Fitting an antibody to a bacterial UPF0102 protein

A tryptophan sits on a strand of the bacterial UPF0102 protein UY78_C0012G0010, beside a helix studded with arginines. Together with a long loop and the end of the chain, they form the site that this antibody Fv is modelled against.

The target: MPSPKRQIGDLGEGVACKYLETKGFRILERNYLRKWGEIDIVAEKAKTLYFVEVKTVSREPREMAASPISRGEPGSGHRPEENVHYRKVQRLRRAIQTYILDRKIKDSQEWQFDIVCVYLDEANKKAKVEVLENIIL

The starting antibody: VH: QITLKESGPTLVKPTQTLTLTCTVSGFSVSRREVNWIRQPPGKALEWLGVIYQGDYKYYNAAFMSRLTITKDNSKNQVVLTMNNMDPVDTATYYCARRSLSNLLGGLAYWGQGTLVTVSS VL: DIQMTQSPSSLSASVGDRVTITCKASQDIEDDLAWYQQKPGKAPKLLIYDASRRLTGVPDRFSGSGYGTDFTFTISSLQPEDIATYFCQQNYNIQWTFGQGTKLEIK

Predicted structure:
């Protein structure tokens, strides 16, 4: 039996999959794991491949999505937070790259990375979903 | 088929502004990054900068004061602007991107490059 | 910035020879290193990424190894078409840097 924390995460991932299906996505895979990273959901819609991280959260989960730089304002790569963010994203890039190679996906395939935030109210069997689309990798 | 192609002037006078356009095909600049790299004749490659989707960008710090990279999603183009050109800026300029199958790796797709000469 | 130093700067070898080129990073870059081949008048061609992984379509005679600061690129049996300059490049941090290159010639 998984831990209570794992059970909550599994429920959140289930909610995310259901949400995506109601929006016309087809779920291709769940829980793609490698030693250097994982992809929670791989989905498809309109010939675009979606790599999805699911966060089952109590509040605004902006840490991964927040760019250390602003739109239109070039970063220099010299601030510590810029390279910390770059290195954090590298692990996810490695997981996605492994998936692409494992499934022999063509280089012409359109793709993006999204974060699906799931806010659970288990007592009332309600869920709210927020999607952070097209995260920079 | 993924392609990138650089276009713009091949001769620029010192102090003038260089503008180069990278026109891409087989992918959308609204969803993929494009890098600019240059190579002075007989010398090492120099990374100039990158522009990602959503207009997020990083420049090589050595060029920060005179470099601008922008994009036009509707034309599927990325534009490099470099102010105050000097003869030492003579180089072949490339646009390039990573491949999907090696996101961590280097640059798998390159334009053919365009030689820009800076002289009186 | 991370400096990438290659050696040798040039070398000459015969067809069939084993050729080795090294690249040293000024700090630990894990395996975030790529190798390129550039023929005269052409854009660079990516051969190796993640220090040791061959891009699809790259002949088996090309290989790479290393982790941390010391990296090696090898051509196991040199062919006439391998005349080129070879570069390493780190992508460990945002400020990507290239080695100065190794010019390879056939005797």

All structures and verdicts on binding here come from computation, and none has been checked by experiment. Antibody residues are marked heavy or light, and unmarked residues belong to the target. Numbering runs sequentially along each chain.

The first mutant puts lysine in place of heavy Ser101, a CDR-H3 residue resting against Leu101 on the target's helix. The mutation is predicted to be tolerated, with no real change. Lysine touches the same leucine and finds no partner for its charge, so the starting design remains the running best.

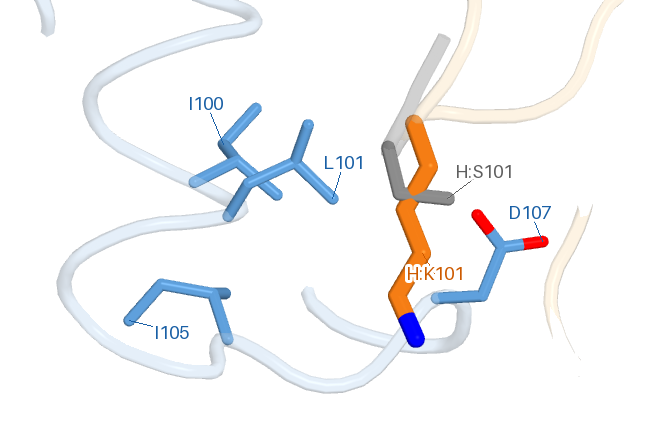
Lysine in place of heavy Ser101 near Ile100 and Leu101, with the old side chain gray, the new one orange and target residues blue. Throughout, dashed lines are the polar contacts of just the one model drawn; the description keeps to bonds found in a majority of the models.

Next come tyrosine in place of heavy Arg31 and valine in place of heavy Leu104. The arginine, in CDR-H1, forms a salt bridge with Glu110 and hydrogen bonds to Gln112 and the Trp111 backbone. The leucine, in CDR-H3, lies against Gln90, Arg93 and Arg94. The pair is predicted to be advantageous and becomes the running best. Tyrosine settles against Asn134, while valine meets Arg93, Arg94 and Gln97 and hydrogen bonds through its backbone to Gln90 and Gln97. A shorter side chain may let the loop approach the helix, though this mutant cannot separate the two effects.

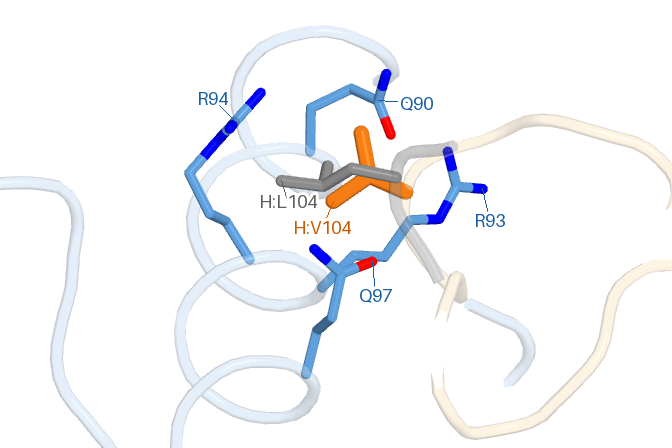
Valine in place of heavy Leu104, with Gln90, Arg93, Arg94 and Gln97.

Tyrosine in place of heavy Asn102 enlarges a CDR-H3 residue that only grazes Gln97. This is predicted to be damaging and is dropped. The ring does no more than graze Gln97 either, and heavy Arg32 loses its hold on Trp111, suggesting that the bulk disturbs the neighboring loop.

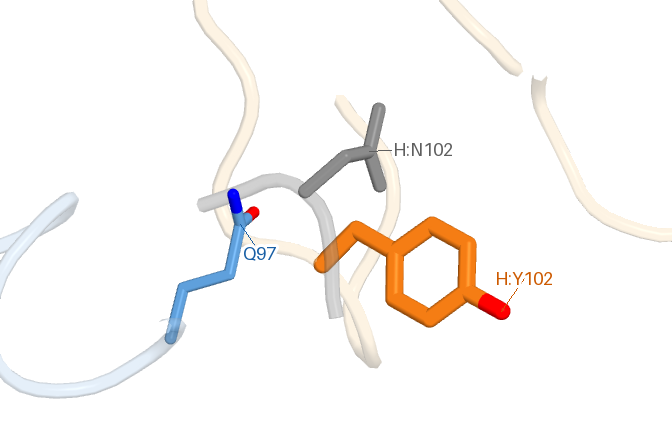
Tyrosine in place of heavy Asn102, beside Gln97.

In CDR-L1, glutamine in place of light Asp31 removes a salt bridge to Arg94. The mutation is predicted to be advantageous and joins the running best. Glutamine lies against Arg94 instead. With other acidic light-chain residues nearby, this charge may have been surplus.

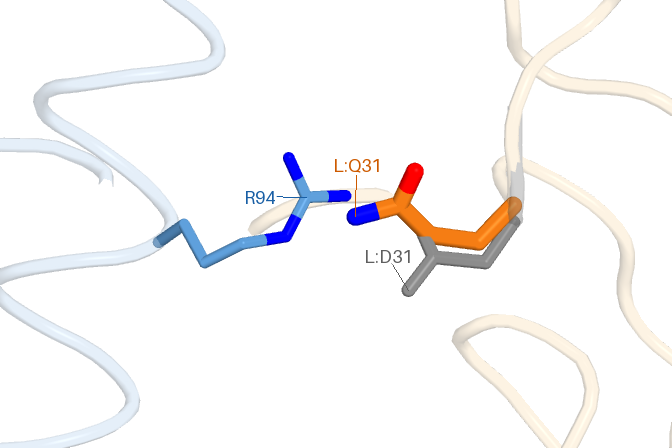
Glutamine in place of light Asp31, beside Arg94.

Another mutant combines glutamine in place of heavy Tyr58 with tyrosine in place of heavy Leu103. The original CDR-H2 ring touches Ile69, Gly75 and Glu82, and the CDR-H3 leucine nestles among Arg93, Ile96 and Trp111. Predicted to be severely damaging, the pair is discarded. The new tyrosine keeps the leucine's partners and adds Leu137, but glutamine retains only Gly75. Lost ring packing is a plausible cause, although either mutation could contribute.

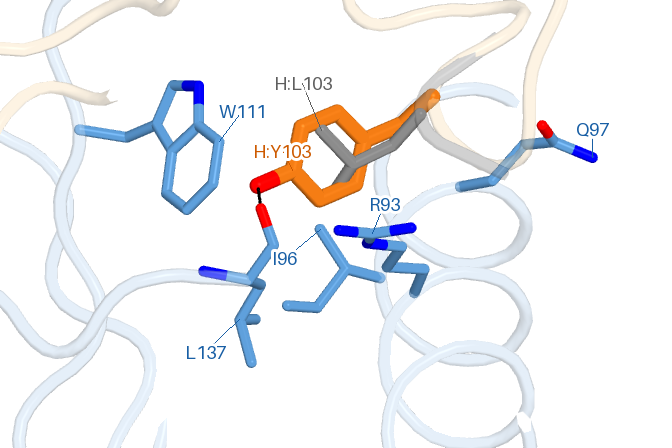
Tyrosine in place of heavy Leu103, among Arg93, Ile96, Trp111 and Leu137.

Within CDR-H3, lysine in place of heavy Arg98 accompanies proline in place of heavy Leu100. The arginine bonds to the Leu137 backbone, close to the like charge of Arg93. The leucine touches Ile100 and Trp111, and its backbone bonds to Asp107. This mutant is predicted to be highly damaging and is set aside. Lysine reproduces the arginine's contacts, whereas proline makes no lasting contact. That makes proline, which lacks both leucine's reach and a backbone NH, the likelier culprit.

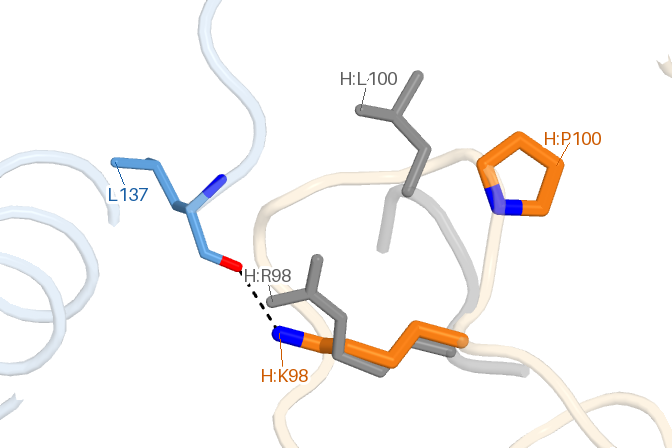
Lysine in place of heavy Arg98 and proline in place of heavy Leu100, with Leu137 shown and the old antibody overlaid on the new pose.

Histidine in place of heavy Arg32 alters a CDR-H1 residue that leans on Trp111 and bonds to its backbone. The change is predicted to be advantageous, giving a new running best. Histidine bonds to the Gln109 backbone, heavy Tyr31 moves from Asn134 to Thr48 and Glu110, and heavy Ile2 reaches Asp107. The compact ring probably lets the whole loop sit better.

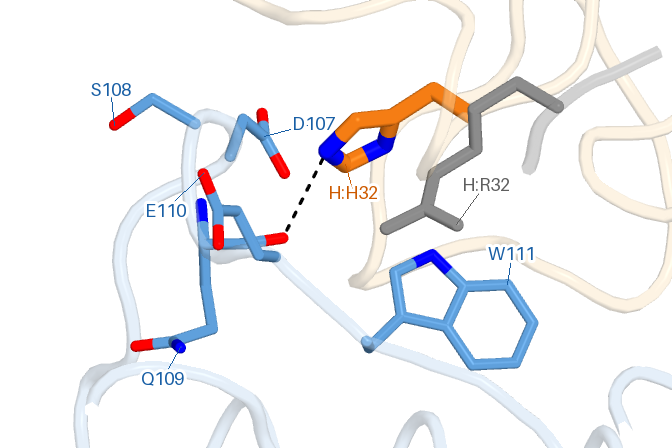
Histidine in place of heavy Arg32, along the stretch from Asp107 to Trp111.

Arginine in place of heavy Tyr31 is then paired with phenylalanine in place of heavy Tyr58. The first tyrosine touches Thr48, Glu110 and Trp111, and the second Ile69, Gly75, Glu82 and Ile136. Together the mutations are predicted to be severely damaging, and neither is kept. Arginine recovers its Glu110 salt bridge, while phenylalanine, like glutamine before it, holds only Gly75. Tyrosine's hydroxyl may help position the ring.

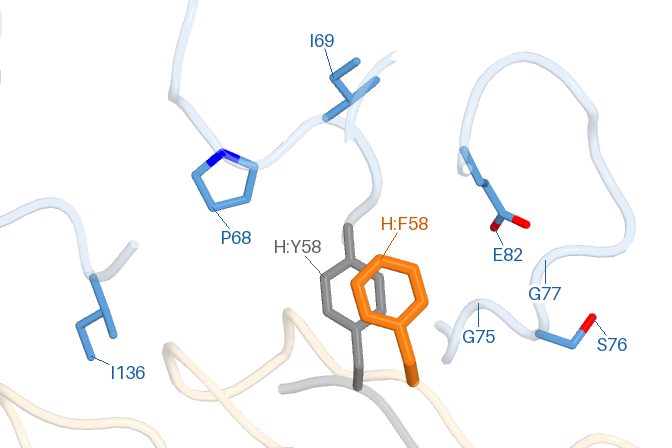
Phenylalanine in place of heavy Tyr58, near Ile69, Gly75, Glu82 and Ile136.

The following mutant has tyrosine in place of both heavy Ser99, which hydrogen bonds to Asp107, and heavy Leu103, which contacts Ile96, Gln97 and Trp111. It is predicted to be strongly damaging, so the running best stands. Heavy Tyr99 scarcely reaches Asp107, and heavy Tyr103 touches only Gln97. Two large rings probably crowd CDR-H3 out of position.

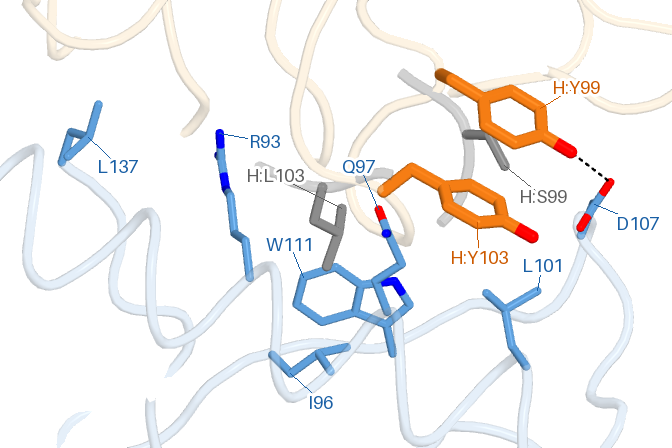
Tyrosines in place of heavy Ser99 and heavy Leu103, with Ile96, Gln97, Asp107 and Trp111.

Arginine in place of heavy Tyr31 now appears alone, removing the ring from Thr48 and Glu110. The reversal is predicted to be damaging and is not kept. Arginine pairs with Glu110 and bonds to Gln112, but heavy His32 lets go of Gln109, and heavy Ile2 and heavy Arg97 of Asp107. The fit of the loop seems to outweigh a salt bridge. The damage is milder than when heavy Phe58 was also present, implying that phenylalanine carried its own cost.

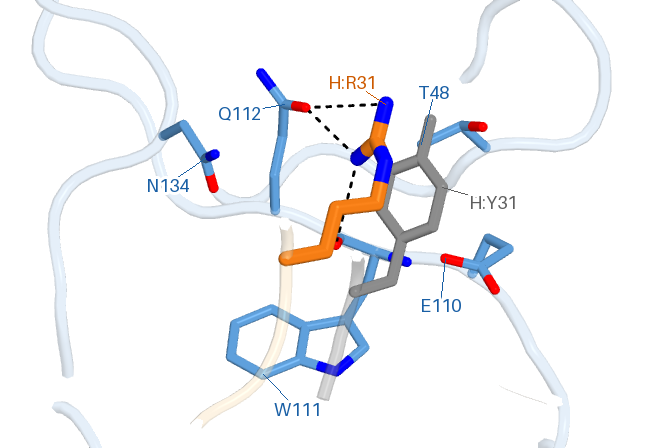
Arginine in place of heavy Tyr31, with Thr48, Glu110, Trp111 and Gln112.

In CDR-L3, leucine goes in place of light Tyr92, which rests on Arg87 and bonds to it through the backbone. The swap is predicted to be tolerated but no better, leaving the running best unchanged. Leucine still rests on Arg87, and a new hydrogen bond from light Asn93 may make up for the lost one.

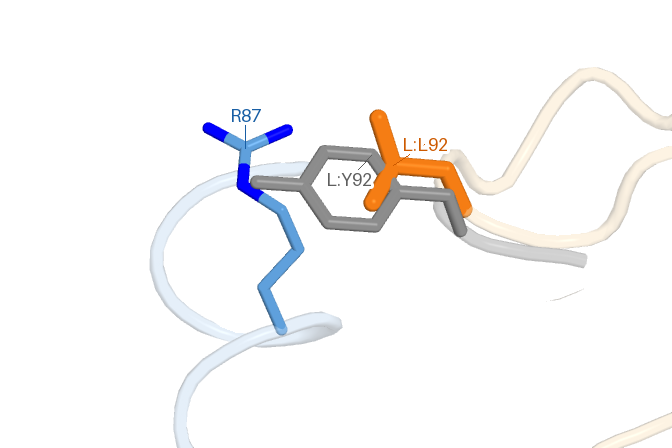
Leucine in place of light Tyr92, beside Arg87.

Threonine in place of heavy Val104 comes with tyrosine in place of light Asp32. The valine lies along the helix from Gln90 to Gln97, while the aspartate forms salt bridges with Arg87 and Arg94 and bonds to Gln90. The predicted effect is neutral, and neither is carried forward. Threonine adds a hydrogen bond to Gln97, and tyrosine lies against Gln90 and Arg94. These gains may offset the lost salt bridges, including one between light Asp50 and Arg94.

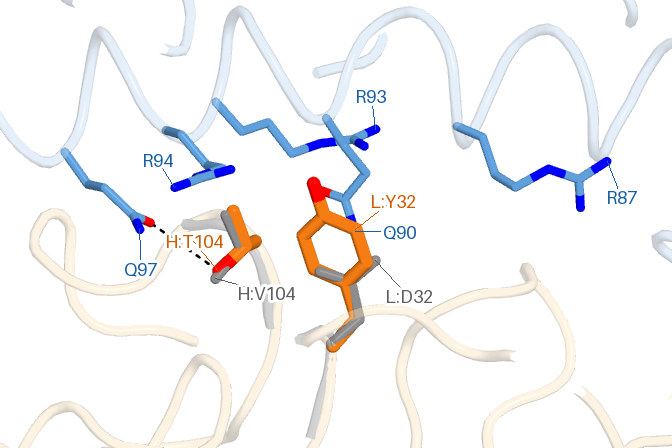
Threonine in place of heavy Val104 and tyrosine in place of light Asp32, with Arg87, Gln90, Arg94 and Gln97.

Phenylalanine in place of heavy Asp55 changes a CDR-H2 residue that bonds backbone to backbone with Gly72. It is predicted to be tolerated without benefit, so aspartate stays. The bond survives, presumably because it does not involve the side chain.

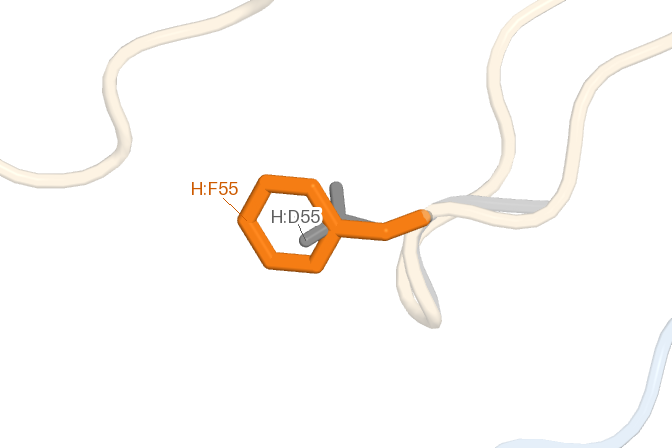
Phenylalanine in place of heavy Asp55, with no target residue near enough to show.

Aspartate in place of heavy Leu103 changes the side chain lying against Ile96 and Trp111. This mutation is predicted to be severely damaging and is rejected. Aspartate merely brushes Gln97, and hydrogen bonds from elsewhere in the heavy chain to Gln109, Trp111 and Leu137 vanish. The hydrophobic patch probably cannot repay the cost of stripping water from a charge.

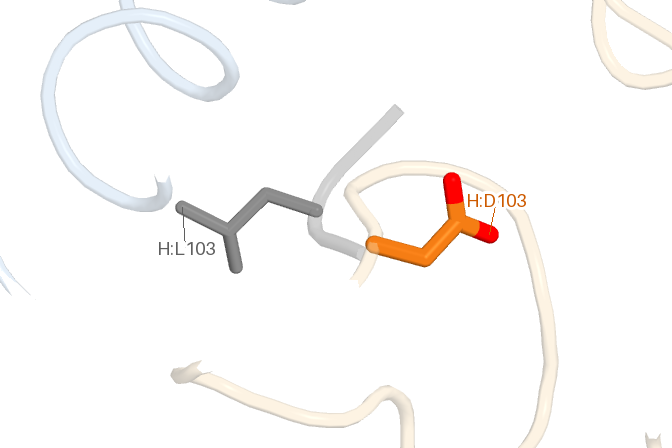
Aspartate in place of heavy Leu103, with the old antibody overlaid on the new pose.

Arginine in place of heavy Tyr52, which touches Ile136 from CDR-H2, is combined with leucine in place of light Tyr92, the neighbor of Arg87. The combination is predicted to be highly damaging and is dropped. Leucine stays on Arg87. Arginine bonds to the Leu137 backbone but sits near Arg93, and CDR-H2 loses bonds to Arg71 and Gly72. Since the leucine was tolerated alone, arginine is the likely cause, perhaps through repulsion and lost packing.

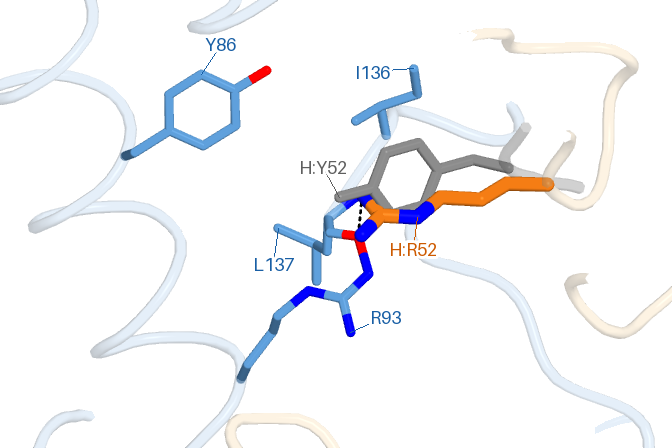
Arginine in place of heavy Tyr52, with Tyr86, Arg93, Ile136 and Leu137.

The best design overall carries heavy Tyr31, heavy His32, heavy Val104 and light Gln31. Its interface is confidently modelled and predicted to be far better than the starting one.

Its sequence: VH: QITLKESGPTLVKPTQTLTLTCTVSGFSVSYHEVNWIRQPPGKALEWLGVIYQGDYKYYNAAFMSRLTITKDNSKNQVVLTMNNMDPVDTATYYCARRSLSNLVGGLAYWGQGTLVTVSS VL: DIQMTQSPSSLSASVGDRVTITCKASQDIEQDLAWYQQKPGKAPKLLIYDASRRLTGVPDRFSGSGYGTDFTFTISSLQPEDIATYFCQQNYNIQWTFGQGTKLEIK

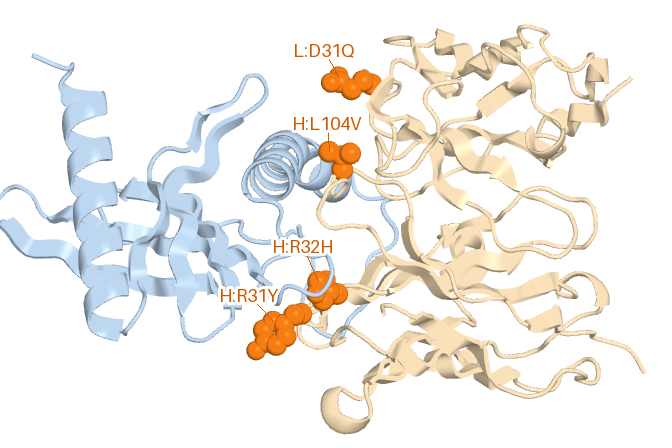
The final complex, with the target pale blue, the antibody pale orange and the mutated side chains as orange spheres.

The predictions favor a hydrophobic center, with leucines at heavy 100 and 103 against Ile96, Ile100 and Trp111. Beside it, they prefer tyrosine at heavy 31 and histidine at heavy 32 over arginines, while a compact valine at heavy 104 fits the helix, though its own contribution is untested. Tyrosines at heavy 52 and 58 appear worth keeping for Ile136 and Ile69, alongside the CDR-H2 backbone bonds to the long loop. The light chain meets Arg87 and Arg94 with acidic residues, yet neutral glutamine is favored at light 31. The predictions argue against aspartate at heavy 103 and a bulky ring at heavy 102 and, less certainly because they came in pairs, against arginine at heavy 52, proline at heavy 100 and tyrosine at heavy 99 or 103.